The target is general odorant-binding protein 69a from Entomobryomorpha: MDLDSILQFRQNLTMMKLDRISGYILLVLALYAMPGNNMQITSCRGVDLDITEDHIMHMNVCLKEAGAKEVKDVDPSKMPCFGKCVMARQGLIDDKGLPHKENLKKMIKDHLPKDVHDDLNKRIEFCLLPNNTEIIDPKDESCATYLPTLMCMHIAFLEECSQGED

The starting minibinder is: DEEIIELLKELLEEIKEEIKELKPEFEYLIKKYIEAKKGTPPGPPPGPPDLPEMLEDLTEIAMEILGLLEIRFEVKQELKALKR

The two are predicted to dock like this:
Amino acid sequence: MDLDSILQFRQNLTMMKLDRISGYILLVLALYAMPGNNMQITSCRGVDLDITEDHIMHMNVCLKEAGAKEVKDVDPSKMPCFGKCVMARQGLIDDKGLPHKENLKKMIKDHLPKDVHDDLNKRIEFCLLPNNTEIIDPKDESCATYLPTLMCMHIAFLEECSQGED
Amino acid sequence: DEEIIELLKELLEEIKEEIKELKPEFEYLIKKYIEAKKGTPPGPPPGPPDLPEMLEDLTEIAMEILGLLEIRFEVKQELKALKR
Repeated sequence: MDLDSILQFRQNLTMMKLDRISGYILLVLALYAMPGNNMQITSCRGVDLDITEDHIMHMNVCLKEAGAKEVKDVDPSKMPCFGKCVMARQGLIDDKGLPHKENLKKMIKDHLPKDVHDDLNKRIEFCLLPNNTEIIDPKDESCATYLPTLMCMHIAFLEECSQGED
Repeated sequence: DEEIIELLKELLEEIKEEIKELKPEFEYLIKKYIEAKKGTPPGPPPGPPDLPEMLEDLTEIAMEILGLLEIRFEVKQELKALKR
């Protein structure tokens, strides 16, 4: 990241304080305008992650269903269904439309470094407590009721993978 | 250089503060959405809340939080590279 990119991000954060909607859109666009290889996490706790052709294929199918070429092009109203689609294609949603607890554990075990397993599994288990998943309504075509659970798990993943990176 | 490192540290702190402001708002909107979905009787305005509008608001703030977290990851990676 060079100086111009740093100053641009700071400017976008300042704009959020003046006009939150405009600043938010500018910040998201600036994030996705960065060089392509850095648009998603490529490492977890210092271990390079292997992004498979299957993962790329699942992402592209879900982008097509959302009517977008890239994640940045996904309409905010379709983002919950996009997130649900990506999880479902990876087997992370069960046949009742709820997060698949066993497959989530297996994904962590198979694809993430050992150092993150216990910490991330504990946080995912918290996200999946009945109080946190009772809102999920698989029949809601907007997929909005998945958003709290999807956010809880995604935040856990980003935070735990960035530990020990200081 | 050290000047870049200090700017990245300041950016990291600004991101942390913004996330700290946004998370409670997101949690509040989720709570309001759940309440509206459970307790909305059928009826004309000013009856039930506009659930599609609430969903749009939830999605926008969620995207803002996720975008900040991804930038935070990039800043941490850059700081690690500059301190080696």

The site is largely helical. It offers nonpolar side chains such as Phe9, Tyr24, Leu27, Met151 and Ile155, along with charged ones such as Arg10, Arg20 and Glu159. The binder meets it with two helices. All structures and binding effects here are model predictions, so experiments might show something different.

Is Lys76Arg worth making in the binder? Not for binding, as no change is expected. In helix 2, lysine only grazes target Ser162 and Glu165, while arginine hydrogen-bonds to Ser162. The starting design stays.

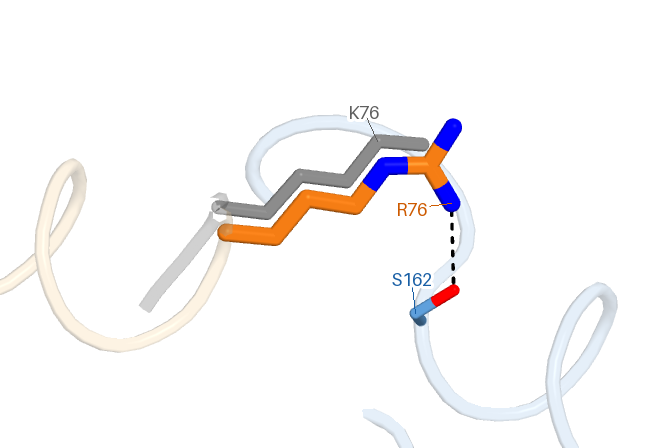
Lys76Arg beside target Ser162, with the old side chain gray, the new one orange and target residues blue. Only one of the repeated predictions is pictured each time, with dashes for its possible hydrogen bonds; the text goes by what most predictions agree on, which may be fewer bonds.

What happens to binding in the Glu74Met variant? It likely stays put. Glutamate in helix 2 rests on target Met34, and methionine also reaches Leu31 and Met39. The greasier match brings no predicted benefit and is dropped.

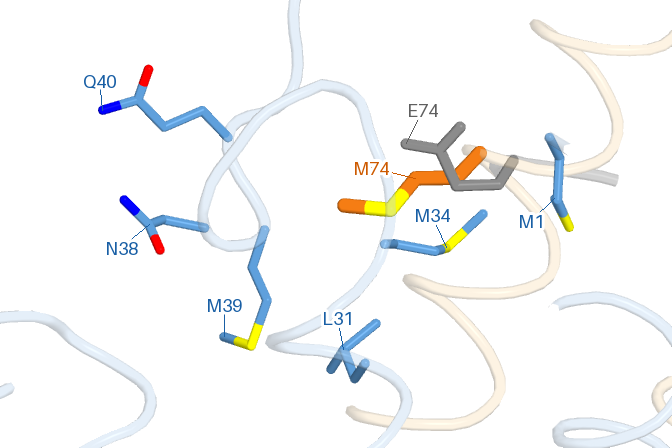
Glu74Met with target Leu31, Met34 and Met39.

Does Leu8Ala/Ile15Leu/Glu60Gln/Glu78Asp sacrifice binding strength? No, predicted strength is preserved. The shorter Ala8 and Asp78 let go of target Ile6 and Met1, respectively, while Leu15 settles against target Leu13 and Gln60 finds no steady partner. The lost contacts may be dispensable, or offset. Nothing is kept.

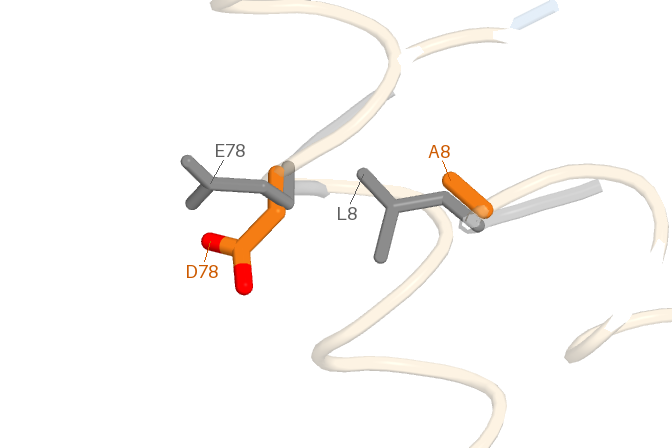
Glu78Asp and Leu8Ala, with the old binder laid onto the new pose and no target residue near enough to draw.

Which direction does binding move with Glu25Asp? Nowhere, according to the model. Both acids form a salt bridge from helix 1 to target Arg20, so either length seems to serve. Glu25 remains.

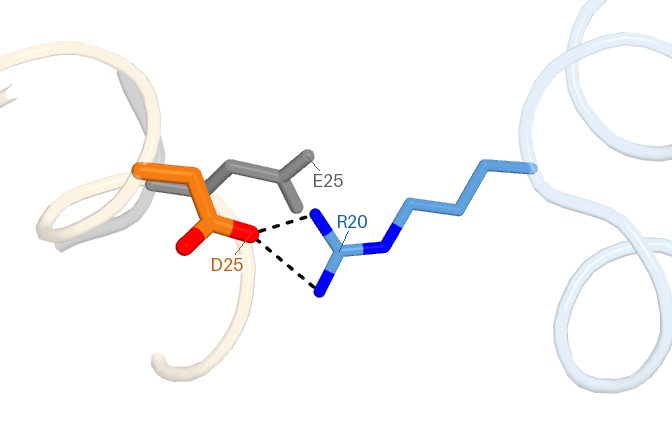
Glu25Asp with target Arg20.

Say we engineer Leu7Met/Ile71Glu into the binder. Gain, loss, or no real change? No real change is predicted. Position 7 has little contact either way. Ile71 lies against target Phe9, Leu27 and Leu31, whereas Glu71 pairs with target Arg10 in a shifted pose. Binder Glu10 and Glu25 lose their salt bridges and Glu18 gains one, so the trades may cancel. The pair is set aside.

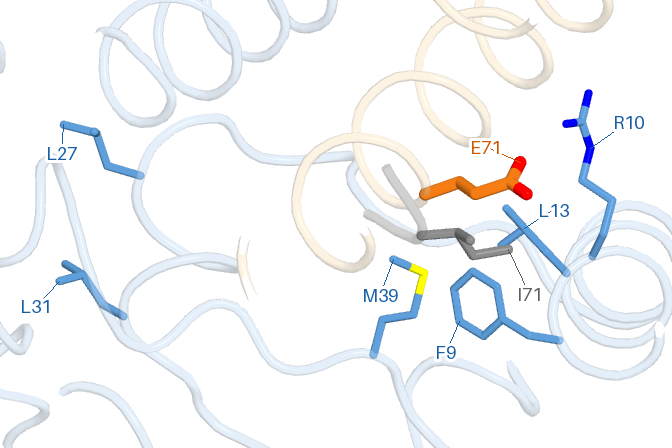
Ile71Glu among target Phe9, Arg10, Leu27 and Leu31.

Is the Glu60Gln variant a stronger binder? No, it is expected to bind about as well. The neutral amide sits against target Tyr24, which glutamate only brushes, but that seems to matter little. Glu60 stays.

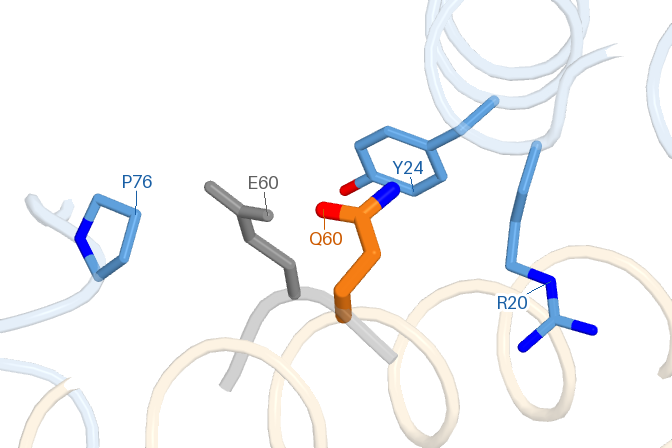
Glu60Gln near target Arg20, Tyr24 and Pro76.

Would Leu68Val be worth a try? Not for binding, which is modelled as unchanged. This helix 2 position swaps target Leu27 for Met16, one nonpolar partner for another, and the substitution is not adopted.

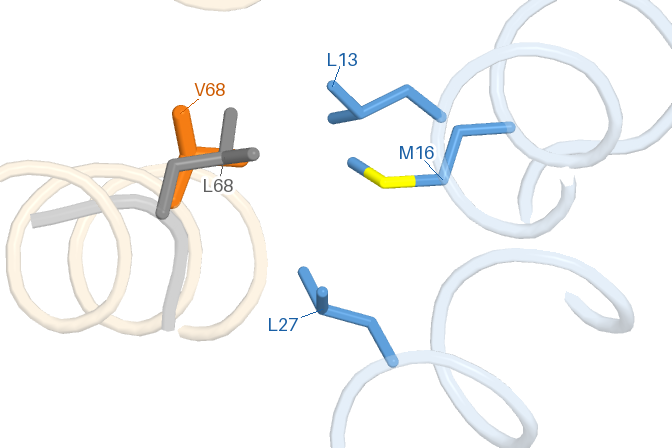
Leu68Val with target Leu13, Met16 and Leu27.

What happens to binding with Tyr33Leu/Lys38Tyr/Glu78Asp/Lys80Arg? It likely goes down. Beforehand, binder Tyr33, Glu78 and Lys80 engage target Ala144, Met1 and Glu165, respectively, and Lys38 skims target Glu134. The variant cannot be placed reliably, so contacts cannot explain the loss. Asp78 was tolerated earlier, which casts suspicion on the others, but all are discarded.

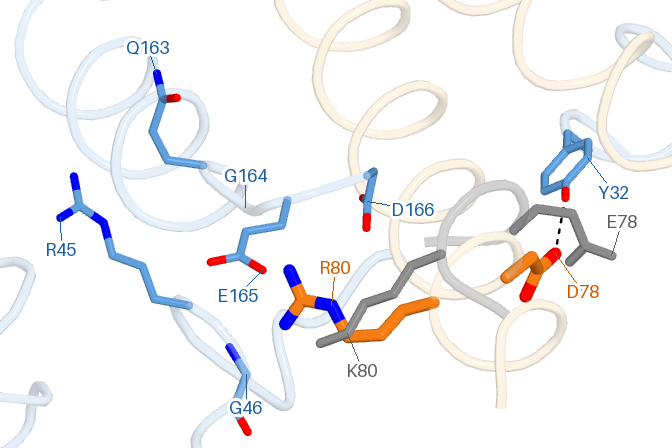
Lys80Arg and Glu78Asp, with target residues including Arg45, Glu165 and Asp166.

Does Ile34Glu/Leu69Ile cost binding strength? Yes, it is predicted to. Ile34 lies on target Ile135, and Leu69 on target Ile155 and Leu158. A charge facing a greasy partner could hurt, as could a differently branched side chain, but with no trustworthy pose these remain guesses. The starting design stands.

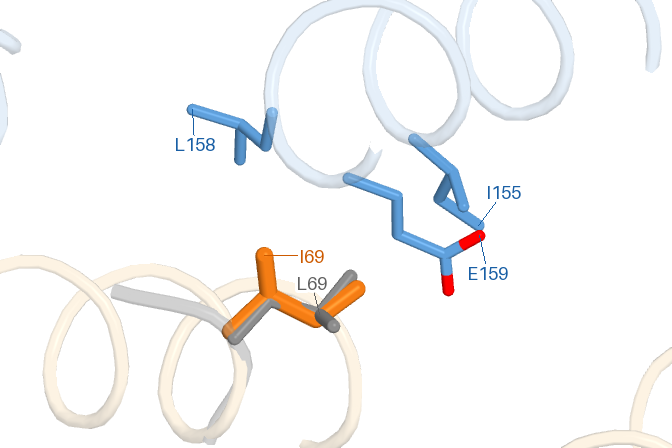
Leu69Ile with target Ile155, Leu158 and Glu159.

Which way does binding move with Ile71Met? The prediction stays flat. Methionine holds target Phe9 but gives up Leu27 and Leu31. As with glutamate, the position appears forgiving. Ile71 stays.

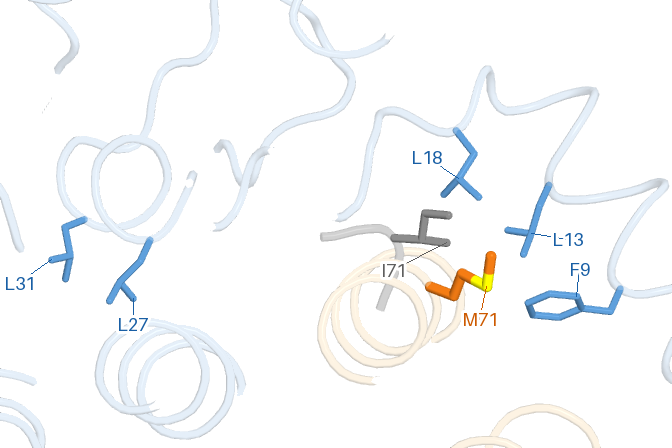
Ile71Met with target Phe9, Leu27 and Leu31.

Suppose we build in Leu69Phe/Glu70Asp. Gain, loss, or neither? A predicted gain. Phe69 keeps target Ile155 while releasing Leu158. Asp70 hydrogen-bonds to target His154, which the longer glutamate hardly meets. Elsewhere, binder Tyr33 gains a hydrogen bond to target Ser142. The ring may fill its space better, or the shorter acid may aim better; the step cannot separate them. This becomes the best design so far.

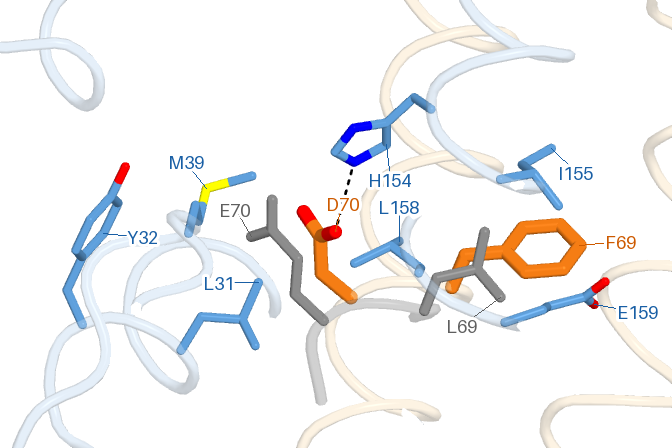
Leu69Phe/Glu70Asp with target His154, Ile155 and Leu158.

Is the Ile30Tyr/Leu68Ile variant stronger than that? No, it should bind about as well. Tyr30 keeps target Pro148 and adds a hydrogen bond to the backbone of target Asn132, while position 68 stays on target Met16. The pose shifts and binder Tyr33 loses its hydrogen bonds, perhaps cancelling the addition. Neither substitution is kept.

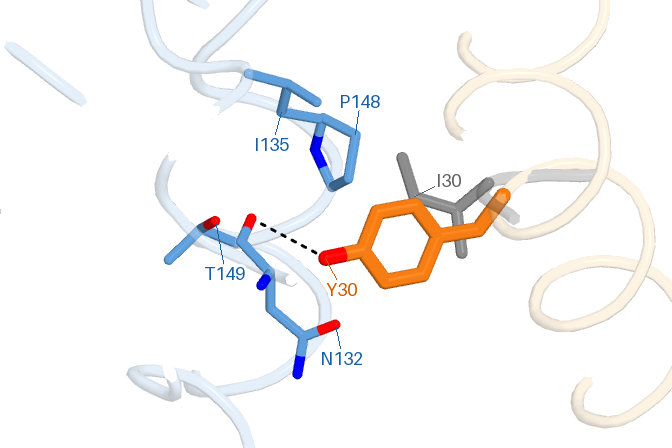
Ile30Tyr near target Asn132 and Pro148, with the old binder laid onto the new pose.

Is Leu11Glu/Ile30Trp/Met63Tyr/Phe69Met worth it? Probably not, since binding is predicted to fall. In a shifted pose, Trp30 and Met69 touch more of the target than their predecessors do. However, Glu11 abandons target Phe9 and Arg10, and Tyr63 leaves the spot Met63 fills against target Tyr24 and Met79. Those losses plausibly outweigh the additions, and the set is rejected.

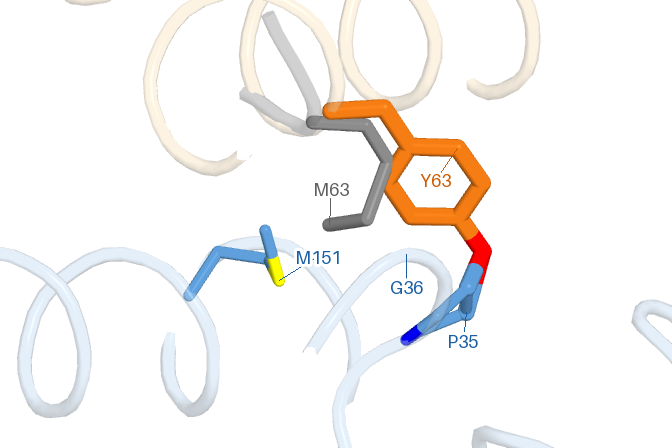
Met63Tyr with target Pro35, Gly36 and Met151, the old binder laid onto the new pose.

What happens when Lys76Arg is made in the best design so far? Binding likely goes up. Where lysine only skirts target Ser162, arginine hydrogen-bonds to it and forms salt bridges with target Glu165 and Asp166. The pose shifts, and binder Lys16 also pairs with Asp166. This substitution was neutral in the starting design, so its value seems to depend on a background that lets it reach the acidic tail. It is carried forward.

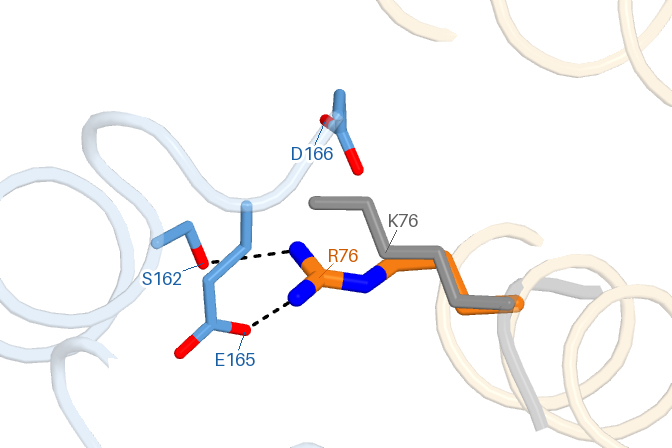
Lys76Arg with target Ser162, Glu165 and Asp166, the old binder laid onto the new pose.

Does Glu10Gly/Phe26Leu/Ile71Trp/Phe73Tyr give up binding strength? Yes, in the model it does. Gly10 forfeits the salt bridge to target Arg10, and glycine tends to loosen helices. Leu26 loses target Pro148, Trp71 trades target Leu27 for Leu31 and Met34, and Tyr73 slips off target Met39. No single culprit can be named, and none is retained.

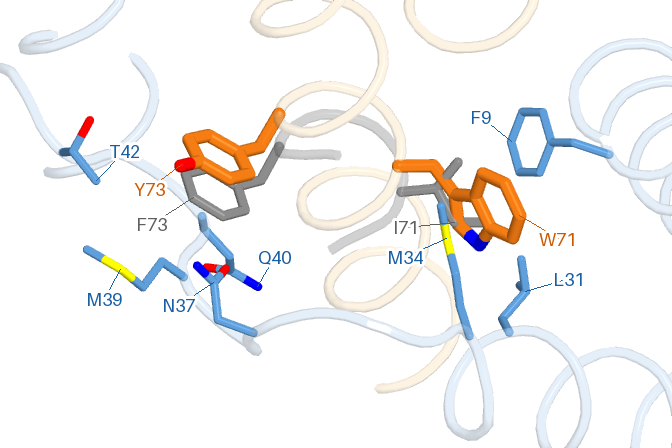
Phe73Tyr and Ile71Trp with target Phe9, Leu31, Met34 and Met39.

Which direction does binding take with Leu8Gly/Glu60Asp/Glu64Lys/Leu66Phe? Sharply downward, by prediction. Gly8 loses target Ile6, and position 60 has no steady partner either way. Glu64 lies against target Met16, Arg20 and Tyr24, while Lys64 holds none of them, perhaps repelled by the arginine. Phe66 reaches target Leu150 and His154, but the backbone hydrogen bond from Leu66 to target Gln40 disappears as the pose shifts. The blame cannot be apportioned, and the variant is dropped.

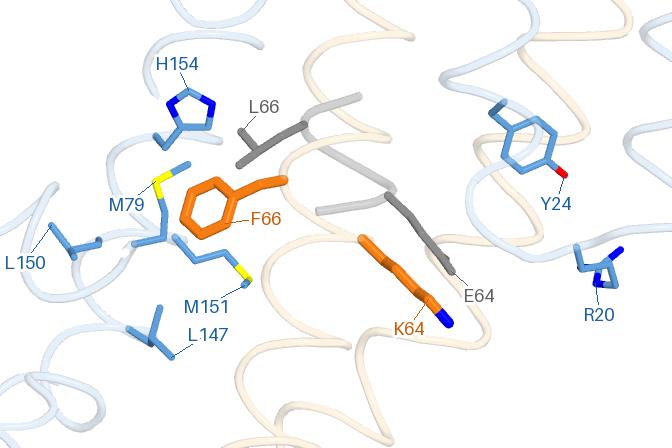
Leu66Phe and Glu64Lys with target Arg20, Tyr24, Met151 and His154.

Say we introduce Lys38His/Met63Leu/Ile65Leu/Gly67Val. Gain, loss, or no real change? The model predicts a gain. His38 replaces a salt bridge to target Glu134 with a hydrogen bond. Leu63 keeps methionine's partners, target Tyr24, Pro76 and Met79, and Leu65 keeps target Met151 but not Ile155. Gly67 scarcely reaches target Leu31, whereas Val67 nestles against target Tyr24, Leu27 and Val28. Filling that nonpolar gap is an attractive explanation, though it is not tested alone. All are carried forward.

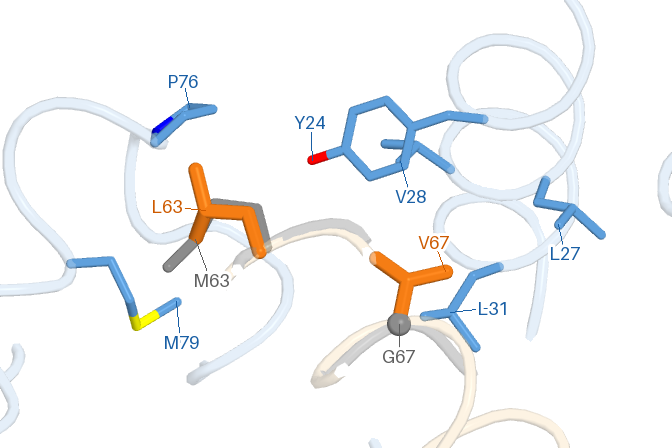
Met63Leu and Gly67Val with target Tyr24, Leu27, Val28, Pro76 and Met79.

The best design overall combines Lys38His/Met63Leu/Ile65Leu/Gly67Val/Leu69Phe/Glu70Asp/Lys76Arg. It has a confidently modelled interface and is predicted to bind far better than the start: DEEIIELLKELLEEIKEEIKELKPEFEYLIKKYIEAKHGTPPGPPPGPPDLPEMLEDLTEIALELLVLFDIRFEVRQELKALKR

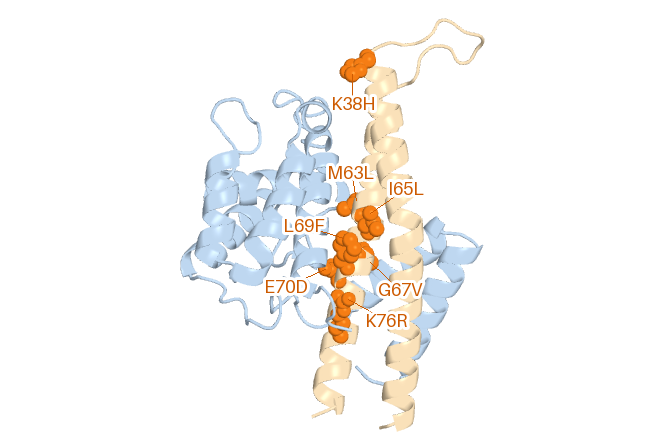
The final complex, with the target pale blue, the binder pale orange and side chains that differ from the start as orange spheres.

For this target, the predictions favor a close nonpolar fit along binder helix 2. That means aliphatic side chains at 63 and 67 around target Tyr24, leucines at 65 and 66 on target Met151, and phenylalanines at 69 and 73 against target Ile155 and Ile41, respectively. From helix 1, Leu11 covers target Phe9 and Phe26 covers target Pro148 and Met151.

Around that core, they favor complementary polar groups: acids at binder 10, 14, 25 and 64 facing target Arg10 and Arg20, Arg76 and Lys16 facing target Asp166, and Asp70, which ends up hydrogen-bonded to target Gln40. Binder positions 60, 68, 71 and 74 tolerate some variety.

The predictions argue against glycine within helix 1, acids replacing nonpolar residues at 11 or 34, tyrosine at 63 and lysine at 64, although each of these warnings comes from a step with several substitutions.